A surface that mixes exposed aromatic rings with amides and charged side chains poses a chemical problem: a binder must cover the greasy parts while replacing the hydrogen bonds that the polar parts make with water. Here that surface belongs to a DUF4304 domain-containing protein from Eubacteriales, and the binder is an antibody Fv.

Target sequence: MDKKIFKKALEEVFRKFGFQYESNAFYHDDGSIITVITLQKSNFSNSFYINFGFLIKEESPDMIYPKEYDSDVFGRFTLELNGECCQSIDLDTVIIDDLLSAVTQFMNINIKPVLEGCLAKYFEINPKAVHTMSLRAKKYFKFNLNSSGNR

Starting design: VH: QVQLVESGGGVVQPGRSLRLSCAASGFTFKIADMHWVRQAPGKGLEWVAVMKYFGDDKDYVDSVKGRFTISRDNSKNTLYLQMNRLRAEDTAVYYCARHGEYDSDVDADSNLWGIDVWGQGTTVTVSS VL: DIQMTQSPSSLSASVGDRVTITCRASQGISKALGWYQQKPGKAPKRLIYAASKLDSGVPSRFSGSGSGTEFTLTISSVQPEDFVTYYCLQSLRVPLTFGGGTKVEIK

All structures are computed, and each outcome comes from comparing modelled interfaces, with nothing measured. Residues are numbered sequentially along each chain, not by an antibody scheme. Binder residues carry VH or VL, and unprefixed residues are the target's. Each variant is built from the working design, the best so far, and compared with it.

## VH D33M

For the VH D33M variant, predicted affinity falls. VH Asp33, in CDR-H1, hydrogen-bonds to Asn43 in a target loop. Methionine is a poor partner for an amide, which may explain why the variant has no reliable binding pose.

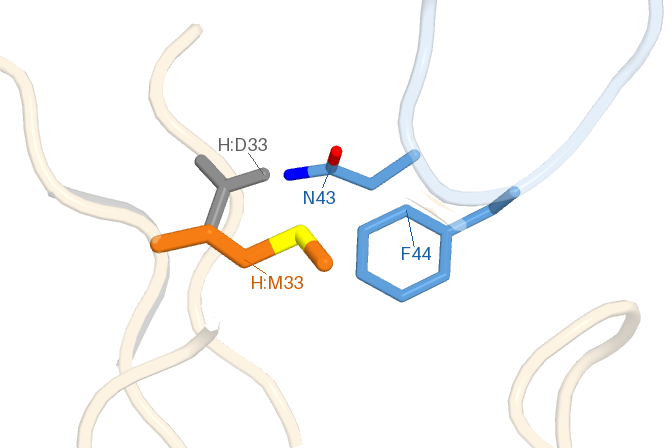
VH D33M, overlaid on the earlier pose, is shown near Asn43 and Phe44, with the old side chain gray, the new one orange and target residues blue. The close-ups each come from a single predicted structure, whose polar contacts are dashed; the discussion ignores those that don't recur across predictions.

## VL V94P

In terms of modelled binding, VL V94P is a step backward. VL Val94, in CDR-L3, is among the side chains gathered around Phe44. Proline is also nonpolar but restricts the backbone, so it may reshape this cradle. The variant cannot be placed with confidence.

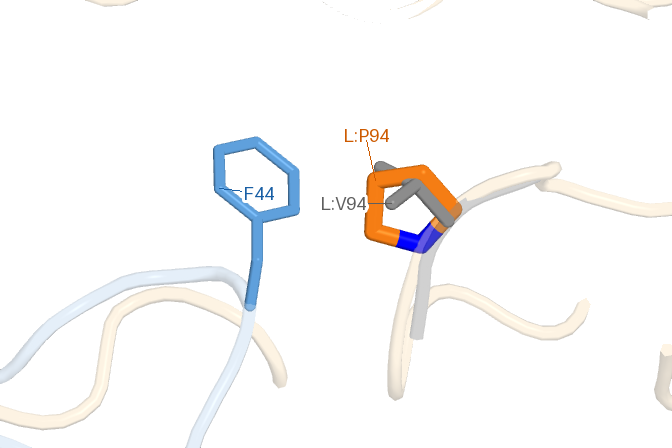
VL V94P is superimposed on the earlier pose beside Phe44.

## VH Y102N

The VH Y102N variant is expected to be the weaker binder. VH Tyr102, in CDR-H3, hydrogen-bonds to Thr38, Asn51 and Glu68 and lies against Gln40 and Tyr69. Asparagine is polar but probably too short to span these partners, and no dependable pose emerges.

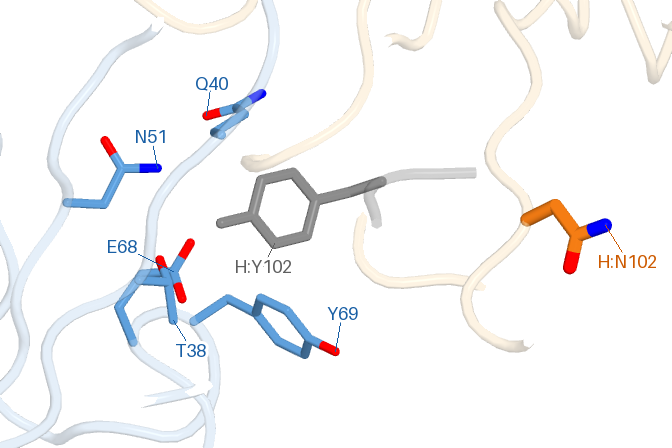
VH Y102N is overlaid on the earlier pose among Thr38, Gln40, Asn51, Glu68 and Tyr69.

## VH S104A

With VH S104A, computed affinity drops. VH Ser104, in CDR-H3, rests on Thr38 and hydrogen-bonds to Lys67. Alanine removes only the hydroxyl, suggesting that this group helps seat the loop, although the new pose is too uncertain to confirm it.

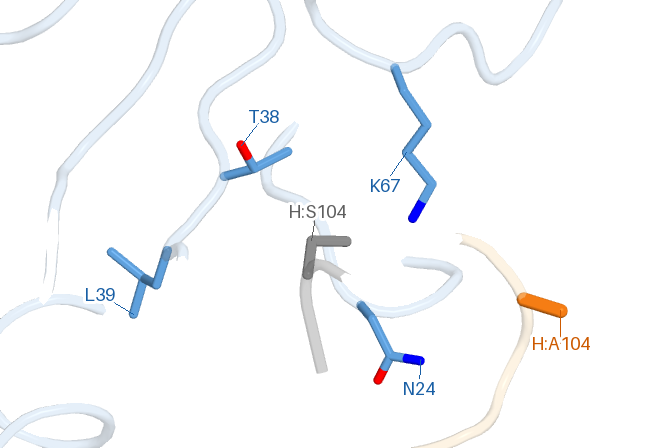
VH S104A is shown on the earlier pose with Asn24, Thr38, Leu39 and Lys67.

## VH K52R

VH K52R is a predicted setback. VH Lys52, in CDR-H2, leans on Phe44, as a lysine's long hydrocarbon stem can. Arginine keeps the charge, but its broad, flat tip may fit less well. The variant's placement is unresolved.

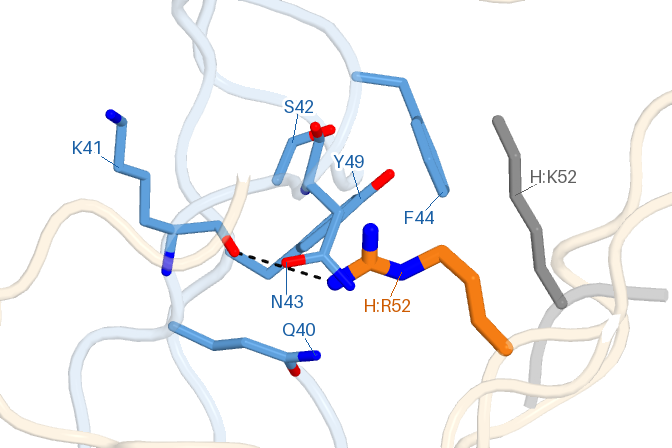
VH K52R is shown with the Gln40 to Phe44 stretch and Tyr49.

## VH D33L

The VH D33L variant is modelled as binding less tightly, with no trustworthy pose. Leucine resembles aspartate in shape but cannot hydrogen-bond to Asn43. Together with methionine, it suggests that polarity matters here.

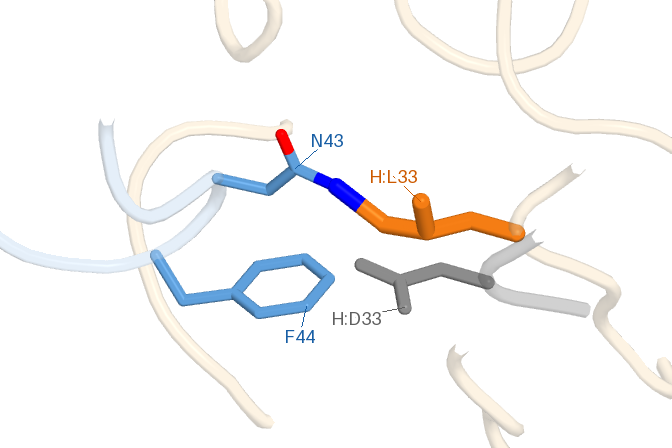
VH D33L is shown beside Asn43 and Phe44.

## VH H99N and VH N111D

For the variant combining VH H99N and VH N111D, predicted affinity declines. Within CDR-H3, VH His99 touches Asn43 and Phe44, and VH Asn111 touches Lys41 and Asn43. One replacement removes a ring and the other adds a negative charge. The pose is uncertain, and their effects cannot be separated.

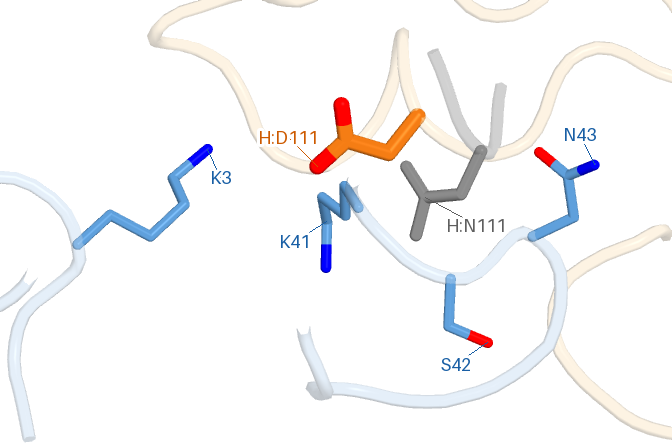
VH N111D is overlaid on the earlier pose near Lys3, Lys41, Ser42 and Asn43.

## VH Y102W

In computed binding, VH Y102W loses ground. Tryptophan remains aromatic, but it is bulkier and lacks the hydroxyl available to Thr38, Asn51 and Glu68. No clear pose results, so a ring alone seems insufficient.

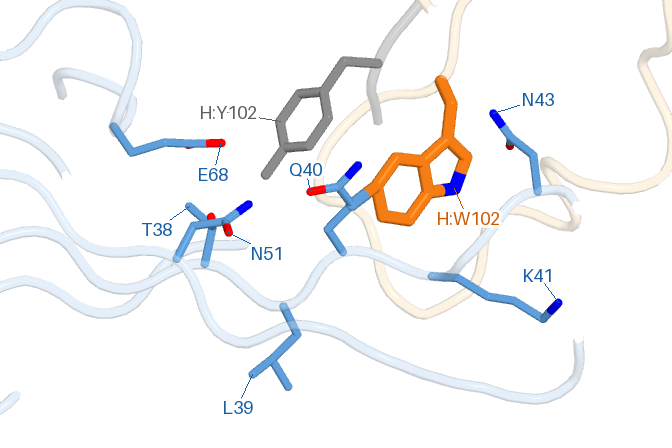
VH Y102W is shown with neighbors including Thr38, Gln40, Asn51 and Glu68.

## VL L92Y

The VL L92Y variant is predicted to be the weaker binder. VL Leu92, in CDR-L3, only grazes Asn43, Phe44 and Ser45. These faint contacts do not explain the decline, and the tyrosine variant offers no reliable pose to inspect.

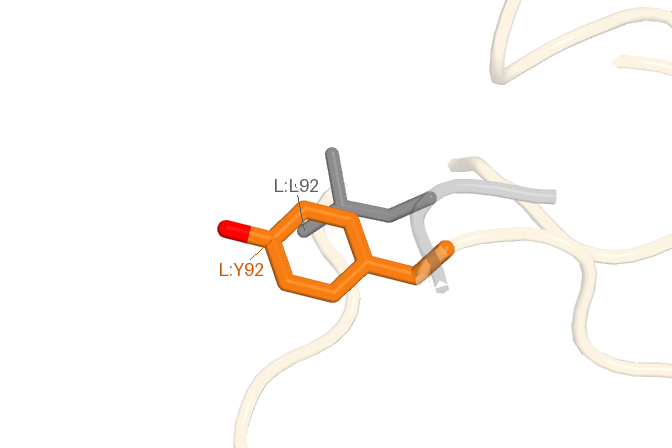
VL L92Y is shown with no target residue close enough to draw.

## VH Y53G and VH H99R

With VH Y53G and VH H99R together, expected affinity falls. VH Tyr53, in CDR-H2, hydrogen-bonds to Gln40, Asn51 and Arg76 and lies against Gln40, Phe74 and Arg76. Glycine removes that whole side chain, while arginine brings length and charge beside Asn43 and Phe44. Either could account for the decline and the ill-defined pose.

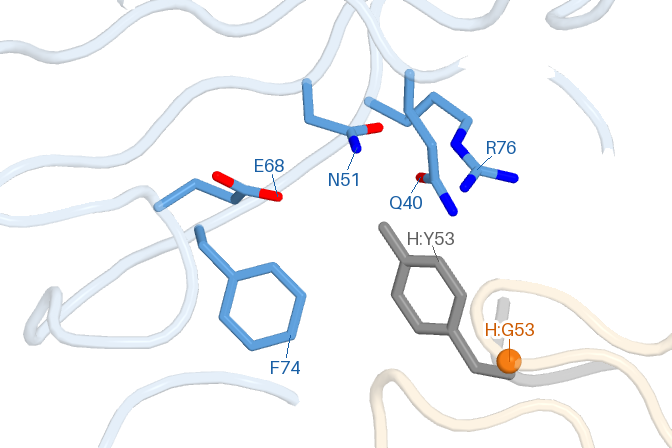
VH Y53G is superimposed on the earlier pose with Gln40, Asn51, Glu68, Phe74 and Arg76.

## VH Y102R

VH Y102R is a step down in predicted binding. Arginine could in principle pair with Glu68, but no convincing pose appears. As with asparagine and tryptophan, the likely shortcoming is the loss of tyrosine's particular combination of ring and hydroxyl.

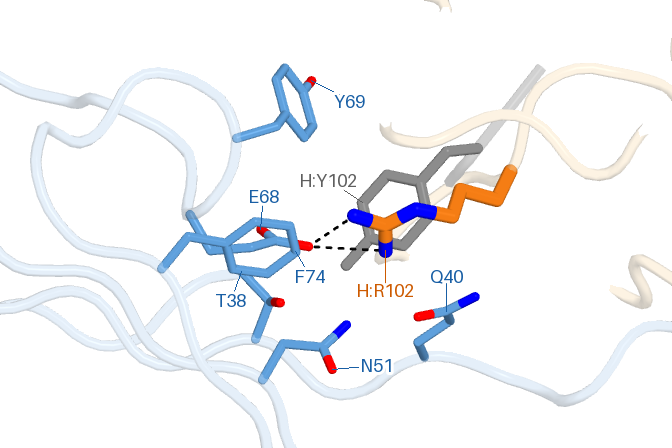
VH Y102R is shown among Thr38, Gln40, Asn51, Glu68, Tyr69 and Phe74.

## VH D33I

The VH D33I variant is computed to bind more weakly, and its position is in doubt. Like methionine and leucine, isoleucine gives up the hydrogen bond to Asn43. Hydrophobic side chains of different shapes fare alike, pointing to the missing carboxylate. The starting sequence remains the working design.

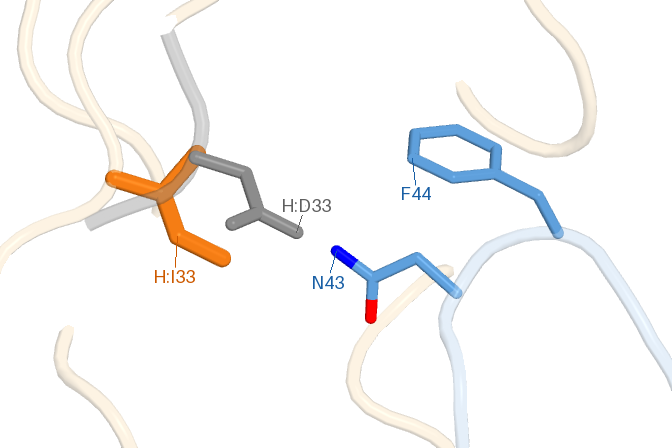
VH D33I is shown next to Asn43 and Phe44.

## VH V106F

For the VH V106F variant, predicted affinity rises. VH Val106, in CDR-H3, sits where the helical Lys7 meets Leu39 and Phe48 on the strands. Phenylalanine keeps these contacts and also reaches Lys3, probably filling more of a hollow lined by nonpolar side chains and lysine stems.

Elsewhere, VH Lys30 gains a hydrogen bond to the Tyr69 backbone, while VH Tyr102 loses its bonds to Thr38 and Asn51 and VH Ser104 leaves Thr38. The replacement joins the working design.

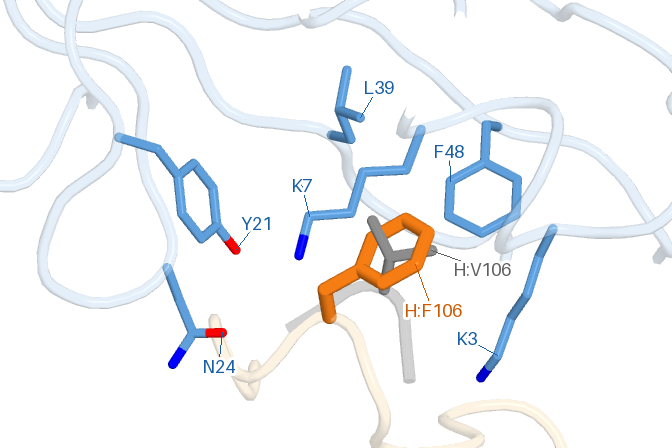
VH V106F is shown with Lys3, Lys7, Tyr21, Asn24, Leu39 and Phe48.

## VH F54Y

In modelled binding, VH F54Y is an improvement. VH Phe54, in CDR-H2, covers the strand residues Phe74, Gly75 and Arg76 and touches Gln87. Tyrosine gives up the Gln87 contact in this model but stays on the strand and hydrogen-bonds to the Arg76 backbone. Adding that bond while keeping the ring plausibly explains the gain, and the replacement is carried forward.

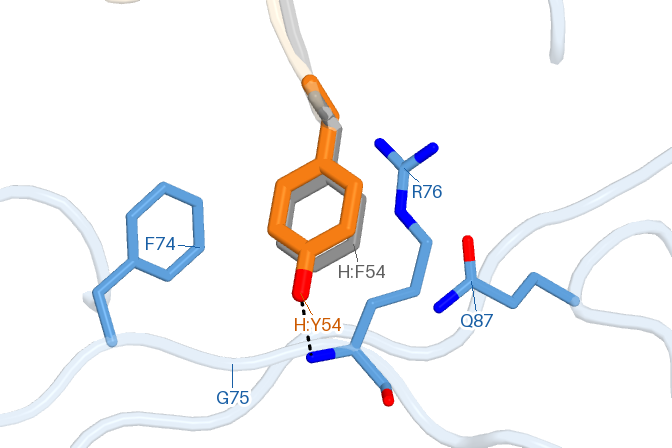
VH F54Y is shown against Phe74, Gly75, Arg76 and Gln87.

## VH Y53F and VH D103T

The variant with VH Y53F and VH D103T is predicted to be by far the stronger binder. VH Phe53 still lies against Gln40 and Phe74, without the tyrosine's hydrogen bonds to Gln40, Asn51 and Arg76. In CDR-H3, VH Asp103 has no consistent target contact, and threonine only brushes Gln40.

Meanwhile, VH Tyr102 regains its bond to Asn51 and VH Ser104 returns to Thr38. Removing a hydroxyl may free Asn51 for VH Tyr102, or removing a charge may help CDR-H3 settle. Neither replacement is tested alone, so the credit is shared, and both enter the working design.

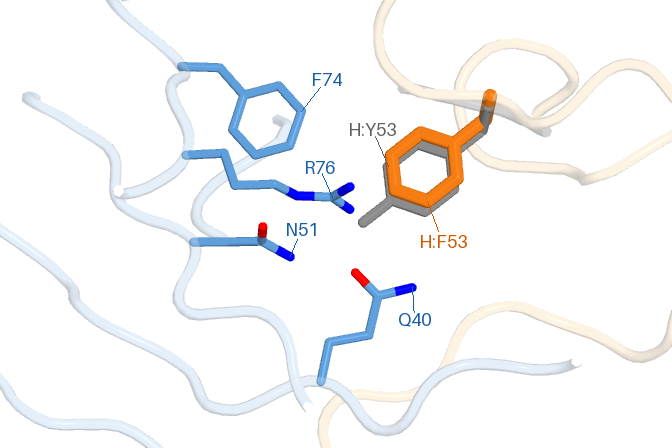
VH Y53F is shown with Gln40, Asn51, Phe74 and Arg76.

## VH K52F and VH Y102R

With VH K52F and VH Y102R, computed affinity falls steeply. VH Phe52 contacts Phe44 as the lysine does. VH Arg102 keeps only the Gln40 contact, losing the packing against Glu68 and Tyr69 and the hydrogen bonds to Asn51 and Glu68.

New hydrogen bonds link the VH Asp107 backbone to Lys3 and VH Ser110 to Asn43, but VH Asp33 leaves Phe44, VH Ser104 leaves Thr38 and VH Asn111 leaves Lys41. Arginine is the likelier cause, given its earlier result alone, though phenylalanine may contribute. Neither is kept.

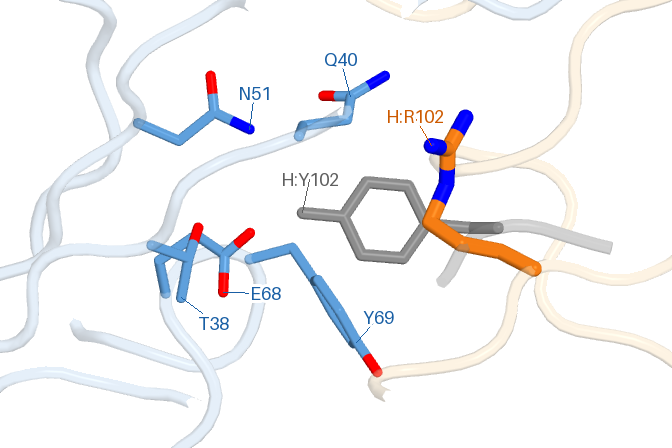
VH Y102R is shown near Thr38, Gln40, Asn51, Glu68 and Tyr69.

## VH Y54I

VH Y54I is a large step backward in predicted binding. In the working design, VH Tyr54 covers Phe74, Gly75, Arg76 and Gln87 and bonds to the Arg76 backbone. Isoleucine touches only Arg76, and VH Lys30 loses a salt bridge with Asp70. A short, branched side chain apparently cannot cover this stretch as a flat ring does, so tyrosine stays.

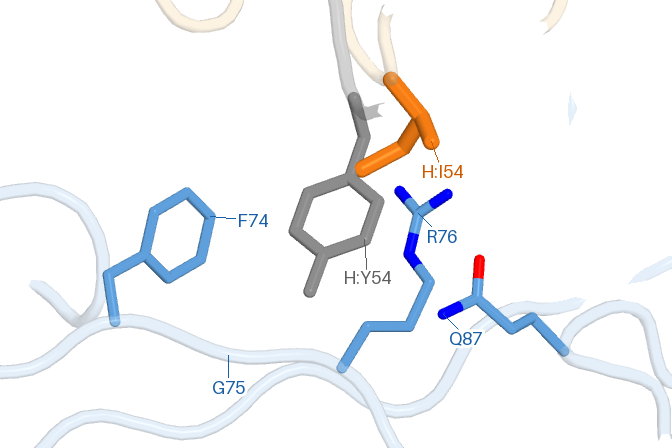
VH Y54I is shown beside Phe74, Gly75, Arg76 and Gln87.

## What this target wants

The best design carries VH Y53F, F54Y, D103T and V106F, with VL unchanged. Its interface is modelled with confidence, and it is predicted to bind far better than the starting design.

Final design: VH: QVQLVESGGGVVQPGRSLRLSCAASGFTFKIADMHWVRQAPGKGLEWVAVMKFYGDDKDYVDSVKGRFTISRDNSKNTLYLQMNRLRAEDTAVYYCARHGEYTSDFDADSNLWGIDVWGQGTTVTVSS VL: DIQMTQSPSSLSASVGDRVTITCRASQGISKALGWYQQKPGKAPKRLIYAASKLDSGVPSRFSGSGSGTEFTLTISSVQPEDFVTYYCLQSLRVPLTFGGGTKVEIK

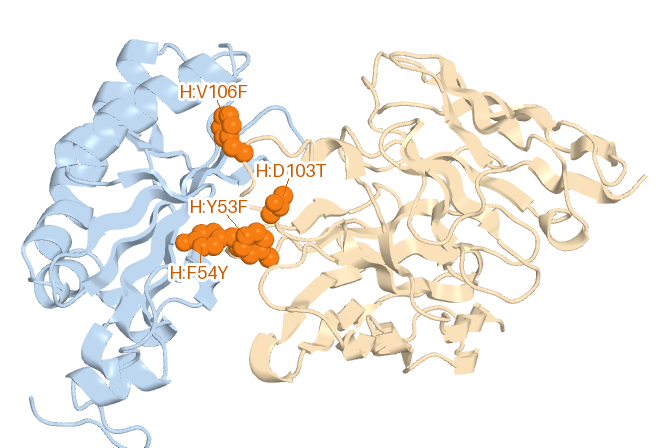
The final complex is shown with the target pale blue, the binder pale orange and the side chains that differ from the start as orange spheres.

The predictions favor aromatic side chains matched to their surroundings. Phenylalanine at VH 106 lies among Lys3, Phe6, Lys7, Leu39 and Phe48. Tyrosine at VH 54 covers the strand around Gly75 and bonds to the Arg76 backbone, while tyrosine at VH 102 combines packing with hydrogen bonds to Asn51 and Glu68. Phenylalanine at VH 53 is favored in combination with threonine at VH 103.

Around the Asn43 and Phe44 loop, they favor keeping the original residues. VH Asp33 supplies a polar partner for Asn43, and VH His35, Val50, Lys52 and His99 surround Phe44 together with VL Val94 and Leu96. Elsewhere, serine is preferred to alanine at VH 104, and VH Lys30 pairs with Asp70.

The models discourage hydrophobic replacements at VH 33, arginine at VH 52, isoleucine at VH 54, and asparagine, tryptophan or arginine at VH 102, as well as tyrosine at VL 92 and proline at VL 94. Overall, they favor flat rings over the target's nonpolar patches, with polar groups placed where a partner is within reach.